A histidine sits on a loop of WD repeat-containing protein 55 (WDR55) from Arabidopsis thaliana, on a surface it shares with aromatic rings, prolines and several acidic side chains. What should a nanobody offer such a site? Every structure and outcome described here is computed, and none is measured in an experiment.

The target: MEIDLGANAFGIDFHPSTNLVAAGLIDGHLHLYRYDSDSSLVRERKVRAHKESCRAVRFIDDGQRIVTASADCSILATDVETGAQVAHLENAHEDAVNTLINVTETTIASGDDKGCVKIWDTRQRSCSHEFNAHEDYISGMTFASDSMKLVVTSGDGTLSVCNLRTSKVQSQSEFSEDELLSVVIMKNGRKVICGTQNGTLLLYSWGFFKDCSDRFVDLAPNSVDALLKLDEDRLITGCDNGIISLVGILPNRIIQPIGSHDYPIEDLALSHDKKFLGSTAHDSMLKLWNLEEILEGSNVNSGNASGAAEDSDSDNDGMDLDNDPSKSSKGSKRKTKSKANTLNATNNFFADL

The starting nanobody: QVQLQESGGGLVQAGGSLRLSCTTSGFTFSRYYFSWFRQAPGEEREFVGAISRSGGSTYYADSVKGRFTISRDNAKNTFYLQMNSLKTEDTAVYYCAAQKRYFLGYPYEYDYWGQGTQVTVSS

A model of the two together, with the target as the first chain:
């Protein structure tokens, strides 16, 4: 399902418990959409949040508020139910604010165009930490809650690890010979995956951040502007050729296409129940992809994937035994593997245009 | 000191061709996305087209699609616009622009601009 936003969106985020999705637009507006499983995307609210582009958006306070960050250097909190401004940090950064992430229930992190990272207490509306490890724009951030460490990527081609307990930059990688654009933590905290400008994924081992331990180079030579963790073994890539792909990590492989835009992907997000993937691109479109149908349908079709299906009439039964991911599935309530782990080897939708 | 310098503008008859160049210095060329804009007298700057850092993807405004081709040569720090089948409506000052963050078509998202080169298409 899809909707024309009327302007390009920078950021997207899903409500943590209901069927709402927020988008931050280049014209400074914040949009809220309500969706259902069948095809309905309805704009529930439009707020003039910022004077310049709204570059990032995040739900906070169990979805009661939305935080937005802007090229106007400000951070704004908006009440979801009323659309009213709750808080406004007019000079939150000295430069355009590119990124936001949730850190804890009461803290968020923001990163700007010049490499500054700030940590904010959402209740006190104050900055508790500032990190200046980078010499170029902050491109991505992800948080390791068990160790209270923020992993930051930058256009300066480095990754840094900021320790929130000590308020210090604990480590910083060497220059990776390319810009780092996106970041996720996978493999139960053991690996950090970065998307790069040339289309390579860099794999860092946790605690060994000086240089990457592996490279995945089989993606098209297009920047990987968005990464999204699906589970501990699979991630979703969004590239500047408009292609959205499901990718396996260790073993490294392209599993299948998910969808596309005709223009560069800007951001990706998962719905609270992981049934939908939301994507934004430079086509003014918000698209919601039904992941359950896409992944389930592909598993049925891929029951005869090379080396996996010896005959066609056993694809449902045989694949269950080979692909029992019950311990690796996100659904602790699911006793059977999702059957979505096995993909066909003929996915050619990744052709470079 | 960053510089973007357009060249190749001039007078051409309708149906003709022209090639613009944008030569850059003072930054790492391969780290930037490049776009062409144009501005007719009394109008706002209009997006013409863009090219990715690698050169693998190009994007064009509907008004020029199929007639204009964008390319880049990272070894020469140069960015090109080949204009074919020119129309009188293509008469404008043409600007090259550079940005670190890839966001098409919004002039205030661009970090650096050239001085512009005049293209005049006569009937």
């Amino acid at each position: 399902m899809e909707i024309d936003l009327g302007a390009n969106a920078f950021g997207i985020d899903f409500h943590p418990s209901t069927n709402l999705v927020a988008a931050g637009l280049i014209d400074g507006h914040l949009h809220l959409y309500r969706y259902d499983s069948d095809s309905s995307l309805v704009r529930e609210r439009k707020v003039r949040a910022h004077k310049e582009s709204c570059r990032a958006v995040r739900f906070i306070d169990d979805g009661q508020r939305i935080v937005t960050a802007s090229a106007d250097c400000s951070i704004l909190a908006t009440d979801v139910e009323t659309g009213a401004q709750v808080a406004h940090l007019e000079n939150a950064h000295e430069d355009a604010v590119n990124t936001l992430i949730n850190v804890t229930e009461t803290t968020i992190a923001s990163g700007d165009d010049k490499g500054c990272v700030k940590i904010w207490d959402t209740r006190q509306r104050s900055c508790s930490h500032e990190f200046n490890a980078h010499e170029d724009y902050i491109s991505g951030m992800t948080f390791a809650s068990d160790s209270m460490k923020l992993v930051v990527t930058s256009g300066d081609g480095t990754l840094s690890v900021c320790n929130l307990r000590t308020s210090k930059v604990q480590s910083q990688s060497e220059f990776s010979e390319d810009e780092l654009l996106s970041v996720v933590i996978m493999k139960n905290g053991r690996k950090v995956i970065c998307g790069t400008q040339n289309g390579t994924l860099l794999l860092y081992s946790w605690g060994f951040f000086k240089d990457c331990s592996d490279r995945f180079v089989d993606l098209a030579p297009n920047s990987v502007d968005a990464l999204l963790k699906l589970d501990e073994d699979r991630l979703i890539t969004g590239c500047d050729n408009g292609i959205i792909s499901l990718v396996g990590i260790l073993p490294n492989r392209i599993i299948q296409p998910i969808g596309s835009h005709d223009y560069p992907i800007e951001d990706l997000a998962l719905s609270h129940d992981k049934k939908f993937l939301g994507s934004t691109a430079h086509d003014s479109m918000l698209k919601l992809w039904n992941l359950e149908e896409i992944l389930e349908g592909s598993n049925v079709n891929s029951g005869n994937a090379s080396g996996a299906a010896e005959d066609s009439d056993s694809d449902n039964d045989g694949m269950d035994l080979d692909n029992d991911p019950s311990k690796s599935s996100k659904g602790s309530k699911r006793k059977t593997k999702s059957k979505a782990n096995t993909l066909n080897a003929t996915n050619n939708f990744f052709a470079d245009l | 000191q960053v510089q973007l310098q357009e060249s190749g503008g001039g007078l051409v008859q309708a149906g003709g061709s022209l090639r613009l160049s944008c030569t850059t210095s003072g930054f790492t060329f391969s780290r930037y996305y490049f776009s062409w804009f144009r501005q007719a007298p009394g109008e706002e700057r209009e997006f013409v087209g863009a090219i990715s850092r690698s050169g693998g993807s190009t994007y064009y405004a509907d008004s020029v699609k199929g007639r204009f081709t964008i390319s880049r040569d990272n070894a020469k720090n140069t960015f090109y616009l080949q204009m074919n089948s020119l129309k009188t409506e293509d008469t404008a000052v043409y600007y090259c622009a550079a940005q670190k963050r890839y966001f098409l078509g919004y002039p205030y998202e661009y970090d650096y601009w050239g001085q512009g080169t005049q293209v005049t298409v006569s009937s």

Residues are numbered sequentially along each chain, without an antibody numbering scheme. Each step mutates the template, meaning the best design so far. At first this is the starting nanobody, which has no reliable placement on the target.

What happens with R53Y+L104S+P107T, which trades a CDR2 arginine for tyrosine and puts two small hydroxyl side chains into CDR3?

Result: Predicted binding is stronger, and this design becomes the template. CDR2 gives up a positive charge, while CDR3 loses a hydrophobic side chain and a proline's backbone constraint. Neither design has a dependable pose, so contacts cannot explain the gain, and no single mutation can take the credit.

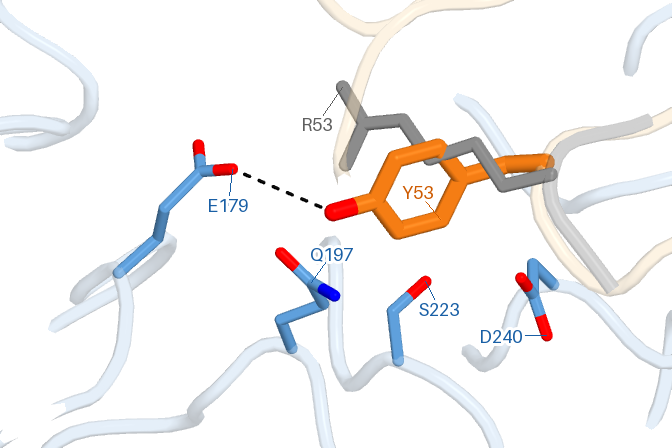
R53Y near target Glu179, Gln197, Ser223 and Asp240, with the old binder laid onto the new pose, the old side chain gray, the new one orange and target residues blue. Only one of the repeated predictions is pictured each time, with dashes for its possible hydrogen bonds; only those that persist from model to model count as bonds in the text.

How does R31K+Y53R+V64E+K100R fare, exchanging basic residues in CDR1 and CDR3, restoring the CDR2 arginine and adding a framework acid?

Result: Predicted affinity is about the same, and the template stays. This variant does adopt a defined pose. Binder Lys31, Arg53 and Arg100 all form salt bridges with target Glu179. Arg53 also pairs with target Asp225, while Arg100 pairs with target Asp136 and rests against Tyr137. Binder Glu64 makes no lasting contact. The charges complement this acidic patch, yet bring no net predicted gain.

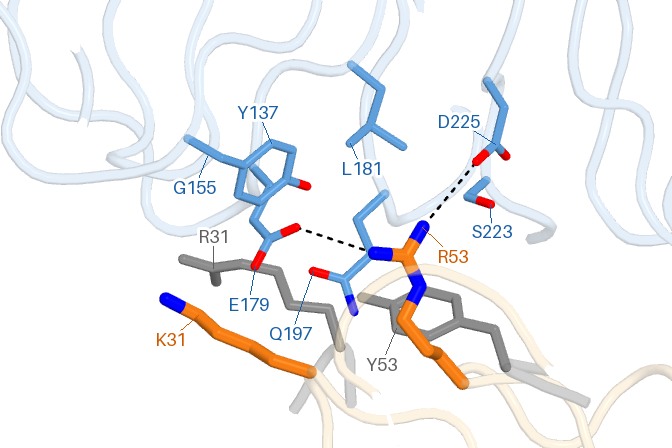
Y53R and R31K, with target residues including Tyr137, Glu179, Gln197 and Asp225.

What about Y53R+Q118L, the same CDR2 arginine accompanied by a framework leucine?

Result: This is a poorer predicted binder, and it is set aside. Its placement is uncertain, like the template's, leaving no contacts to compare. Losing the aromatic ring at binder position 53 may matter, but the two mutations are not separated here.

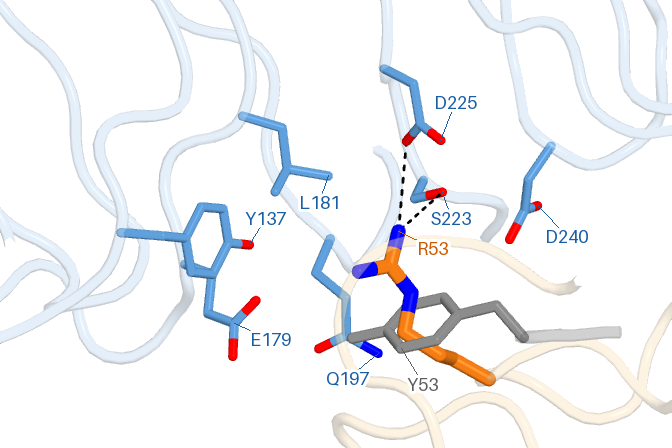
Y53R, with target residues including Glu179, Gln197, Asp225 and Asp240.

What does E109Y do alone, replacing a CDR3 carboxylate with an aromatic ring?

Result: Predicted affinity decreases, so the template keeps Glu109. The loss belongs to this one mutation. The acid may be useful in this setting, or the ring awkward, but without a trustworthy pose for either design the cause remains open.

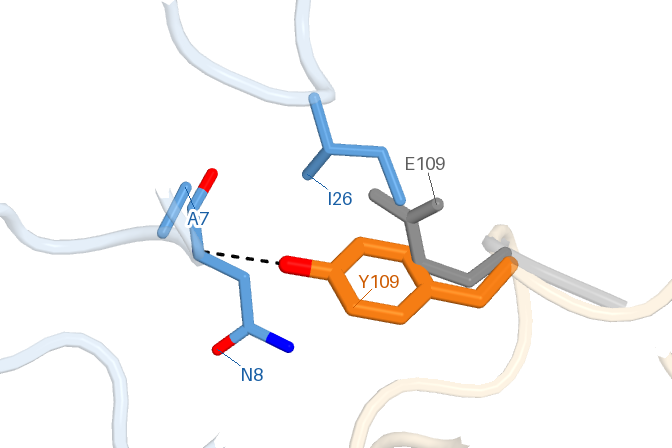
E109Y near target Ala7, Asn8 and Ile26, with the old binder laid onto the new pose.

And if that tyrosine comes within K100R+Y108D+E109Y, which also places an acid next door and an arginine earlier in CDR3?

Result: Predicted binding is essentially unchanged, and nothing is carried forward. The two companions seem to offset the cost of E109Y. Perhaps binder Asp108 replaces the lost negative charge, although the pose is too uncertain to support that idea with contacts.

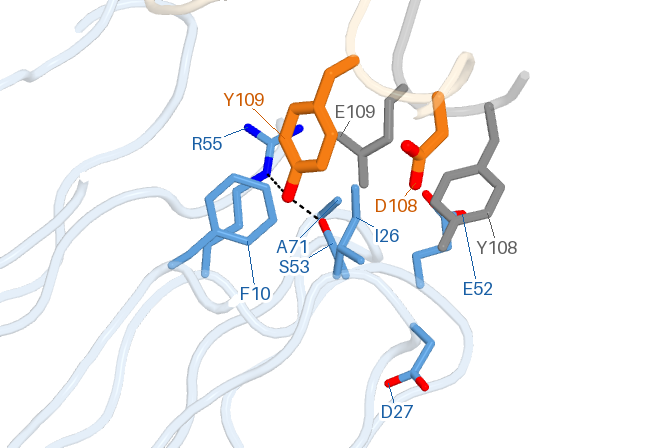
E109Y and Y108D, with target residues including Phe10, Ile26, Ser53 and Arg55.

What follows from K87R+S104I+Q118L, two framework mutations together with a change from serine to isoleucine in CDR3?

Result: The combination is predicted to improve binding and becomes the template, now with a defined pose. Binder Ile104 lies against target Tyr263, Pro264 and His282, the loop histidine, and its backbone hydrogen-bonds to His282. A branched hydrocarbon suits these rings because it can cover nonpolar surface that serine would leave exposed. Binder Arg87 and Leu118 make no persistent contact with the target, so Ile104 is the likeliest contributor, though it is not tested alone.

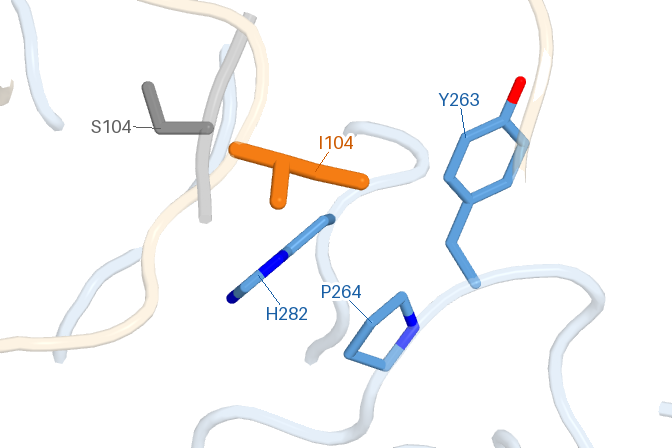
S104I beside target Tyr263, Pro264 and His282, with the old binder laid onto the new pose.

How does the template respond to F34V+D62V, which puts one valine in CDR1 and another in the framework?

Result: Predicted binding is weaker, and both mutations are dropped. Neither position steadily touches the target before or after, but contacts change elsewhere. Binder Ser30, Arg31 and Tyr33 gain contacts with target Gln197, Glu179 and Asp240, respectively. Meanwhile, binder Tyr102 stops packing against target Asp240 and Pro264, and Ile104 loses its backbone hydrogen bond to target His282. One possible reading is that binder Phe34 supports the loops from inside the fold, and the smaller valine lets them rearrange.

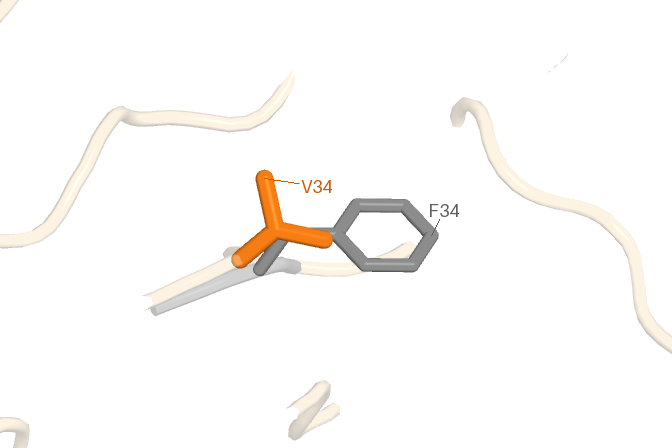
F34V, with no target residue close enough to be drawn.

What is the effect of T23A+K100R, trimming a framework threonine and turning the CDR3 lysine into arginine?

Result: Predicted affinity holds roughly level, and the template is retained. Binder Lys100 forms a salt bridge with target Asp136 but sits near the like charge of target Lys114. Arginine's broader guanidinium group pairs with both Asp136 and Glu179 of the target. Binder Tyr108 also gains a hydrogen bond to the backbone of target Ile26, and binder Arg101 is no longer close to target Arg55. Position 23 stays out of the interface. These changes look favorable, so the contacts do not explain the flat outcome.

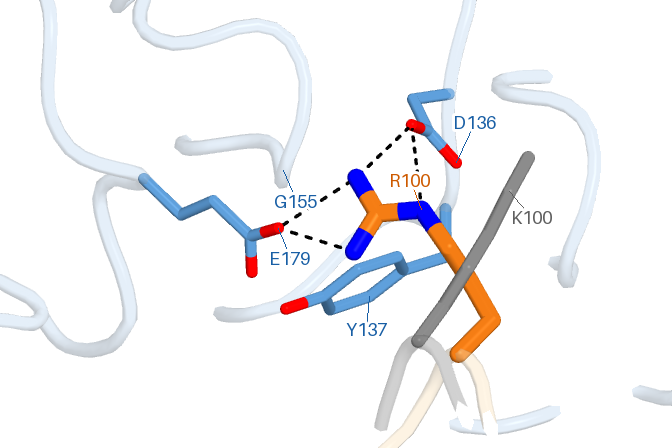
K100R, with target Asp136, Tyr137, Gly155 and Glu179.

What comes of S54W, which replaces a CDR2 serine with tryptophan?

Result: The mutation is predicted to impair binding and is not kept. Binder Ser54 nestles against target Pro221 and hydrogen-bonds to its backbone. With tryptophan, the nanobody can no longer be placed with confidence. The large indole probably cannot fit where a small hydroxyl approaches the target's main chain.

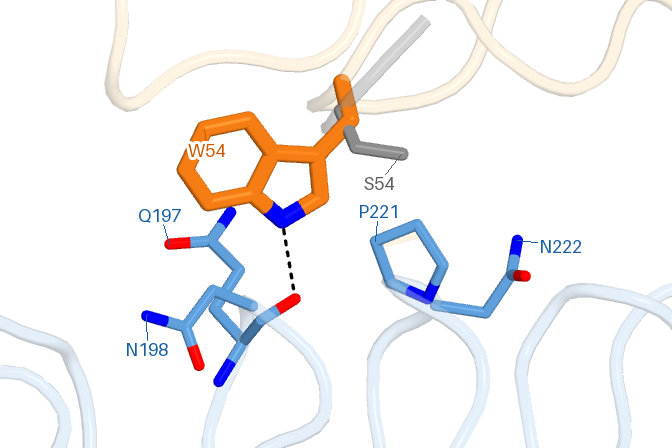
S54W, with target Gln197, Asn198, Pro221 and Asn222.

What comes of S54T+K100R, with threonine at that CDR2 position and arginine again in CDR3?

Result: This is a better predicted binder, and it becomes the template. In a shifted pose, binder Thr54 keeps the packing and the backbone hydrogen bond at target Pro221, and also touches target Asn198. Threonine retains serine's hydroxyl and adds a methyl group, plausibly enough to fill a small gap. Binder Arg100 again bridges target Asp136 and Glu179, and now hydrogen-bonds to the backbone of target Gly155. Since K100R brings no net gain in earlier combinations, Thr54 or the pairing of the two probably makes the difference.

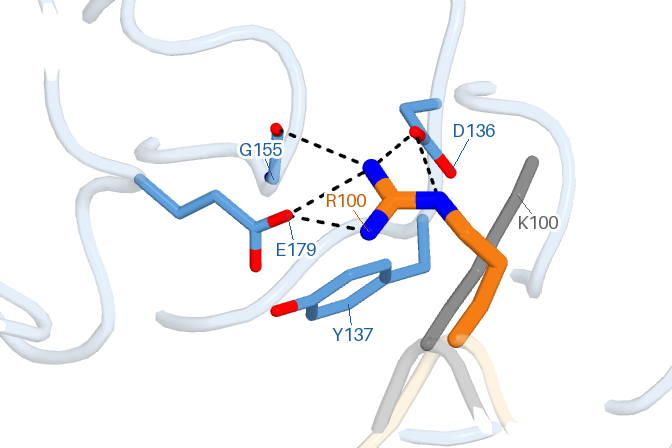
K100R, shown among target Asp136, Tyr137, Gly155 and Glu179.

Where does A75S lead, adding a hydroxyl to the framework?

Result: Predicted binding is much the same, so the template keeps Ala75. Neither side chain engages the target. The pose nevertheless moves: binder Arg31 gains contacts with target Gly155 and Glu179, while binder Tyr102 leaves target Asp240 and Pro264, and binder Phe103 leaves target Asn8. These gains and losses may cancel, or may simply reflect uncertainty in the pose.

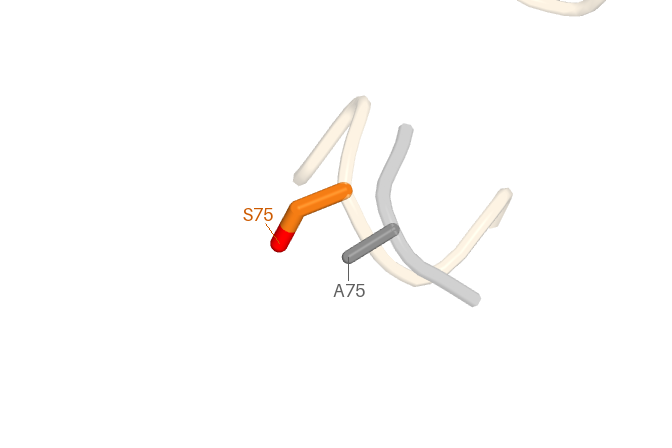
A75S, with no target residue near enough to appear.

How does Y102W+I104Q+E109D fare, giving CDR3 a larger ring, a polar amide and a shorter acid?

Result: Predicted affinity decreases sharply, and the template stands. In the template, Tyr102 lies on target Asp240 and Pro264, Ile104 covers the patch around target His282, and Glu109 touches target Ile26 while pairing with target Arg55. The variant has no reliable pose. Tryptophan may crowd its site, glutamine may be costly to bury against the rings, and aspartate may fall short of its partner. This step cannot apportion the loss among them.

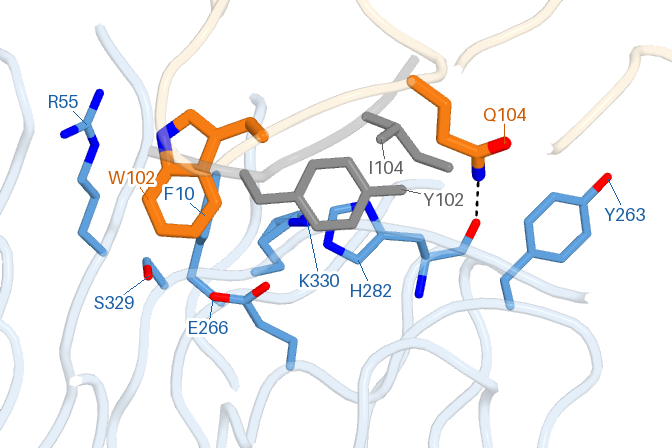
Y102W and I104Q, with target residues including Phe10, Tyr263, Glu266 and His282.

What does S30K do, placing a long, positively charged side chain in CDR1?

Result: There is no clear change in predicted binding, and the template keeps Ser30. The serine has no stable target contact, whereas lysine forms a salt bridge with target Glu177 and uses its backbone to hydrogen-bond to target Gln197. The pose shifts, bringing binder Arg31 against target Gly155, Asp156 and Phe175. The new charge pair may only repay the cost of shedding water and restraining a flexible side chain.

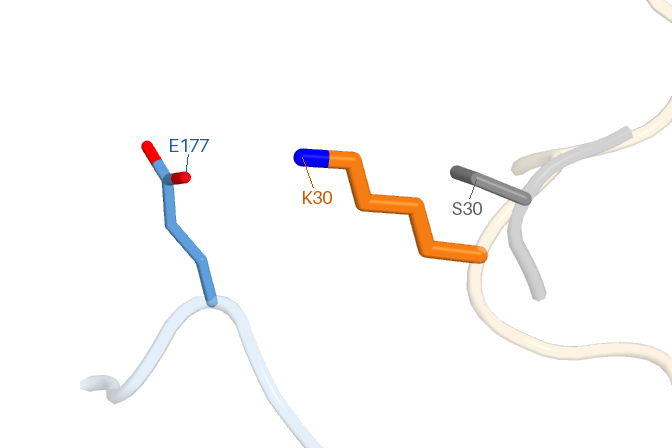
S30K, with target Glu177.

What happens with Y53R+T107P, which returns a CDR2 position and a CDR3 position to their starting residues?

Result: Predicted binding is far weaker, and neither mutation is kept. Binder Tyr53 rests against target Gln197. Arginine keeps that contact, adds a hydrogen bond to it, and packs and pairs with target Glu179. Binder position 107 has no steady contact either way. However, the pose moves: binder Thr54 loses its contact with target Asn198 and its hydrogen bond to Pro221, and binder Tyr102 leaves target Asp240. New contacts from binder Arg101 to target Asn98, and from the Tyr102 backbone to target His282, apparently do not compensate. Arginine may pull CDR2 out of position, proline may constrain CDR3, or both.

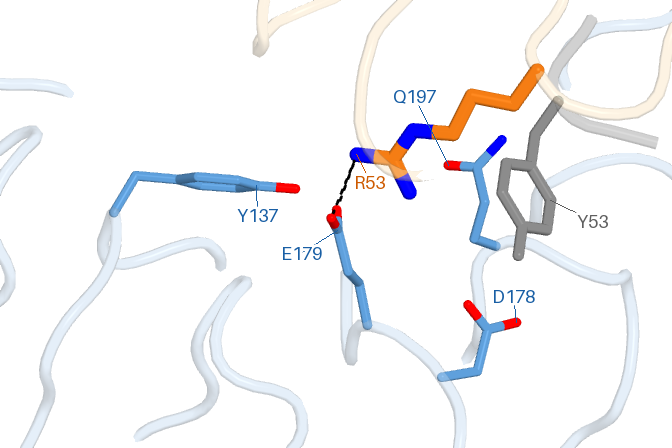
Y53R, with target Tyr137, Asp178, Glu179 and Gln197.

The best design overall is the template produced by S54T+K100R. Relative to the start it carries R53Y+S54T+K87R+K100R+L104I+P107T+Q118L. It is a far better predicted binder, with an interface modelled at moderate confidence.

Its sequence: QVQLQESGGGLVQAGGSLRLSCTTSGFTFSRYYFSWFRQAPGEEREFVGAISYTGGSTYYADSVKGRFTISRDNAKNTFYLQMNSLRTEDTAVYYCAAQRRYFIGYTYEYDYWGQGTLVTVSS

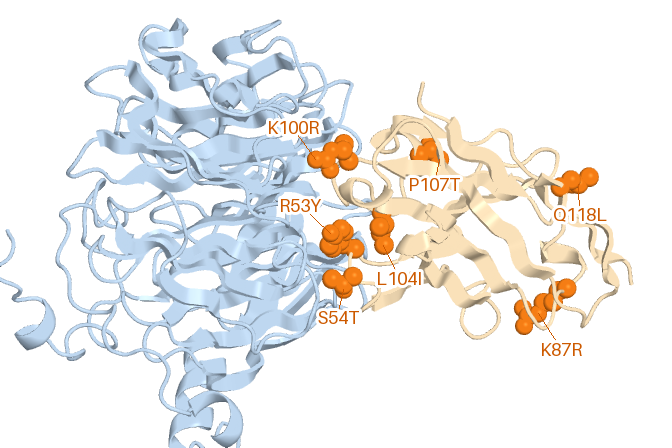
The whole final complex, with the target pale blue, the binder pale orange and side chains that differ from the start as orange spheres.

So what does this target want? The predictions favor an aromatic and hydrophobic stretch of CDR3. Binder Ile104 covers target Tyr263, Pro264 and His282, with binder Tyr102 alongside on Asp240 and Pro264. Binder Phe103 sits among target Asn8, Ala9, Phe10, Ile26, Glu266 and His282, and binder Tyr106 meets Asn8 and Ile26. Complementary charges flank this stretch: binder Arg100 faces target Asp136 and Glu179, binder Arg31 also pairs with Asp136, and binder Glu109 faces target Arg55.

In CDR2, the predictions favor Tyr53 against target Gln197 and a small hydroxyl side chain at position 54 against target Pro221, with threonine in the best design. Binder Tyr33, Ser57, Tyr59 and the backbone of Tyr60 add hydrogen bonds around the site.

The predictions disfavor a bulky residue at binder position 54 and a lone swap of Glu109 for tyrosine. Less certainly, because these mutations come in combinations, they argue against a polar residue at 104, a smaller one at 34, or Arg53 together with Pro107. Extra salt bridges do not reliably raise predicted affinity here, and the favored design pairs its charges while keeping both CDR2 and CDR3 closely packed against the target.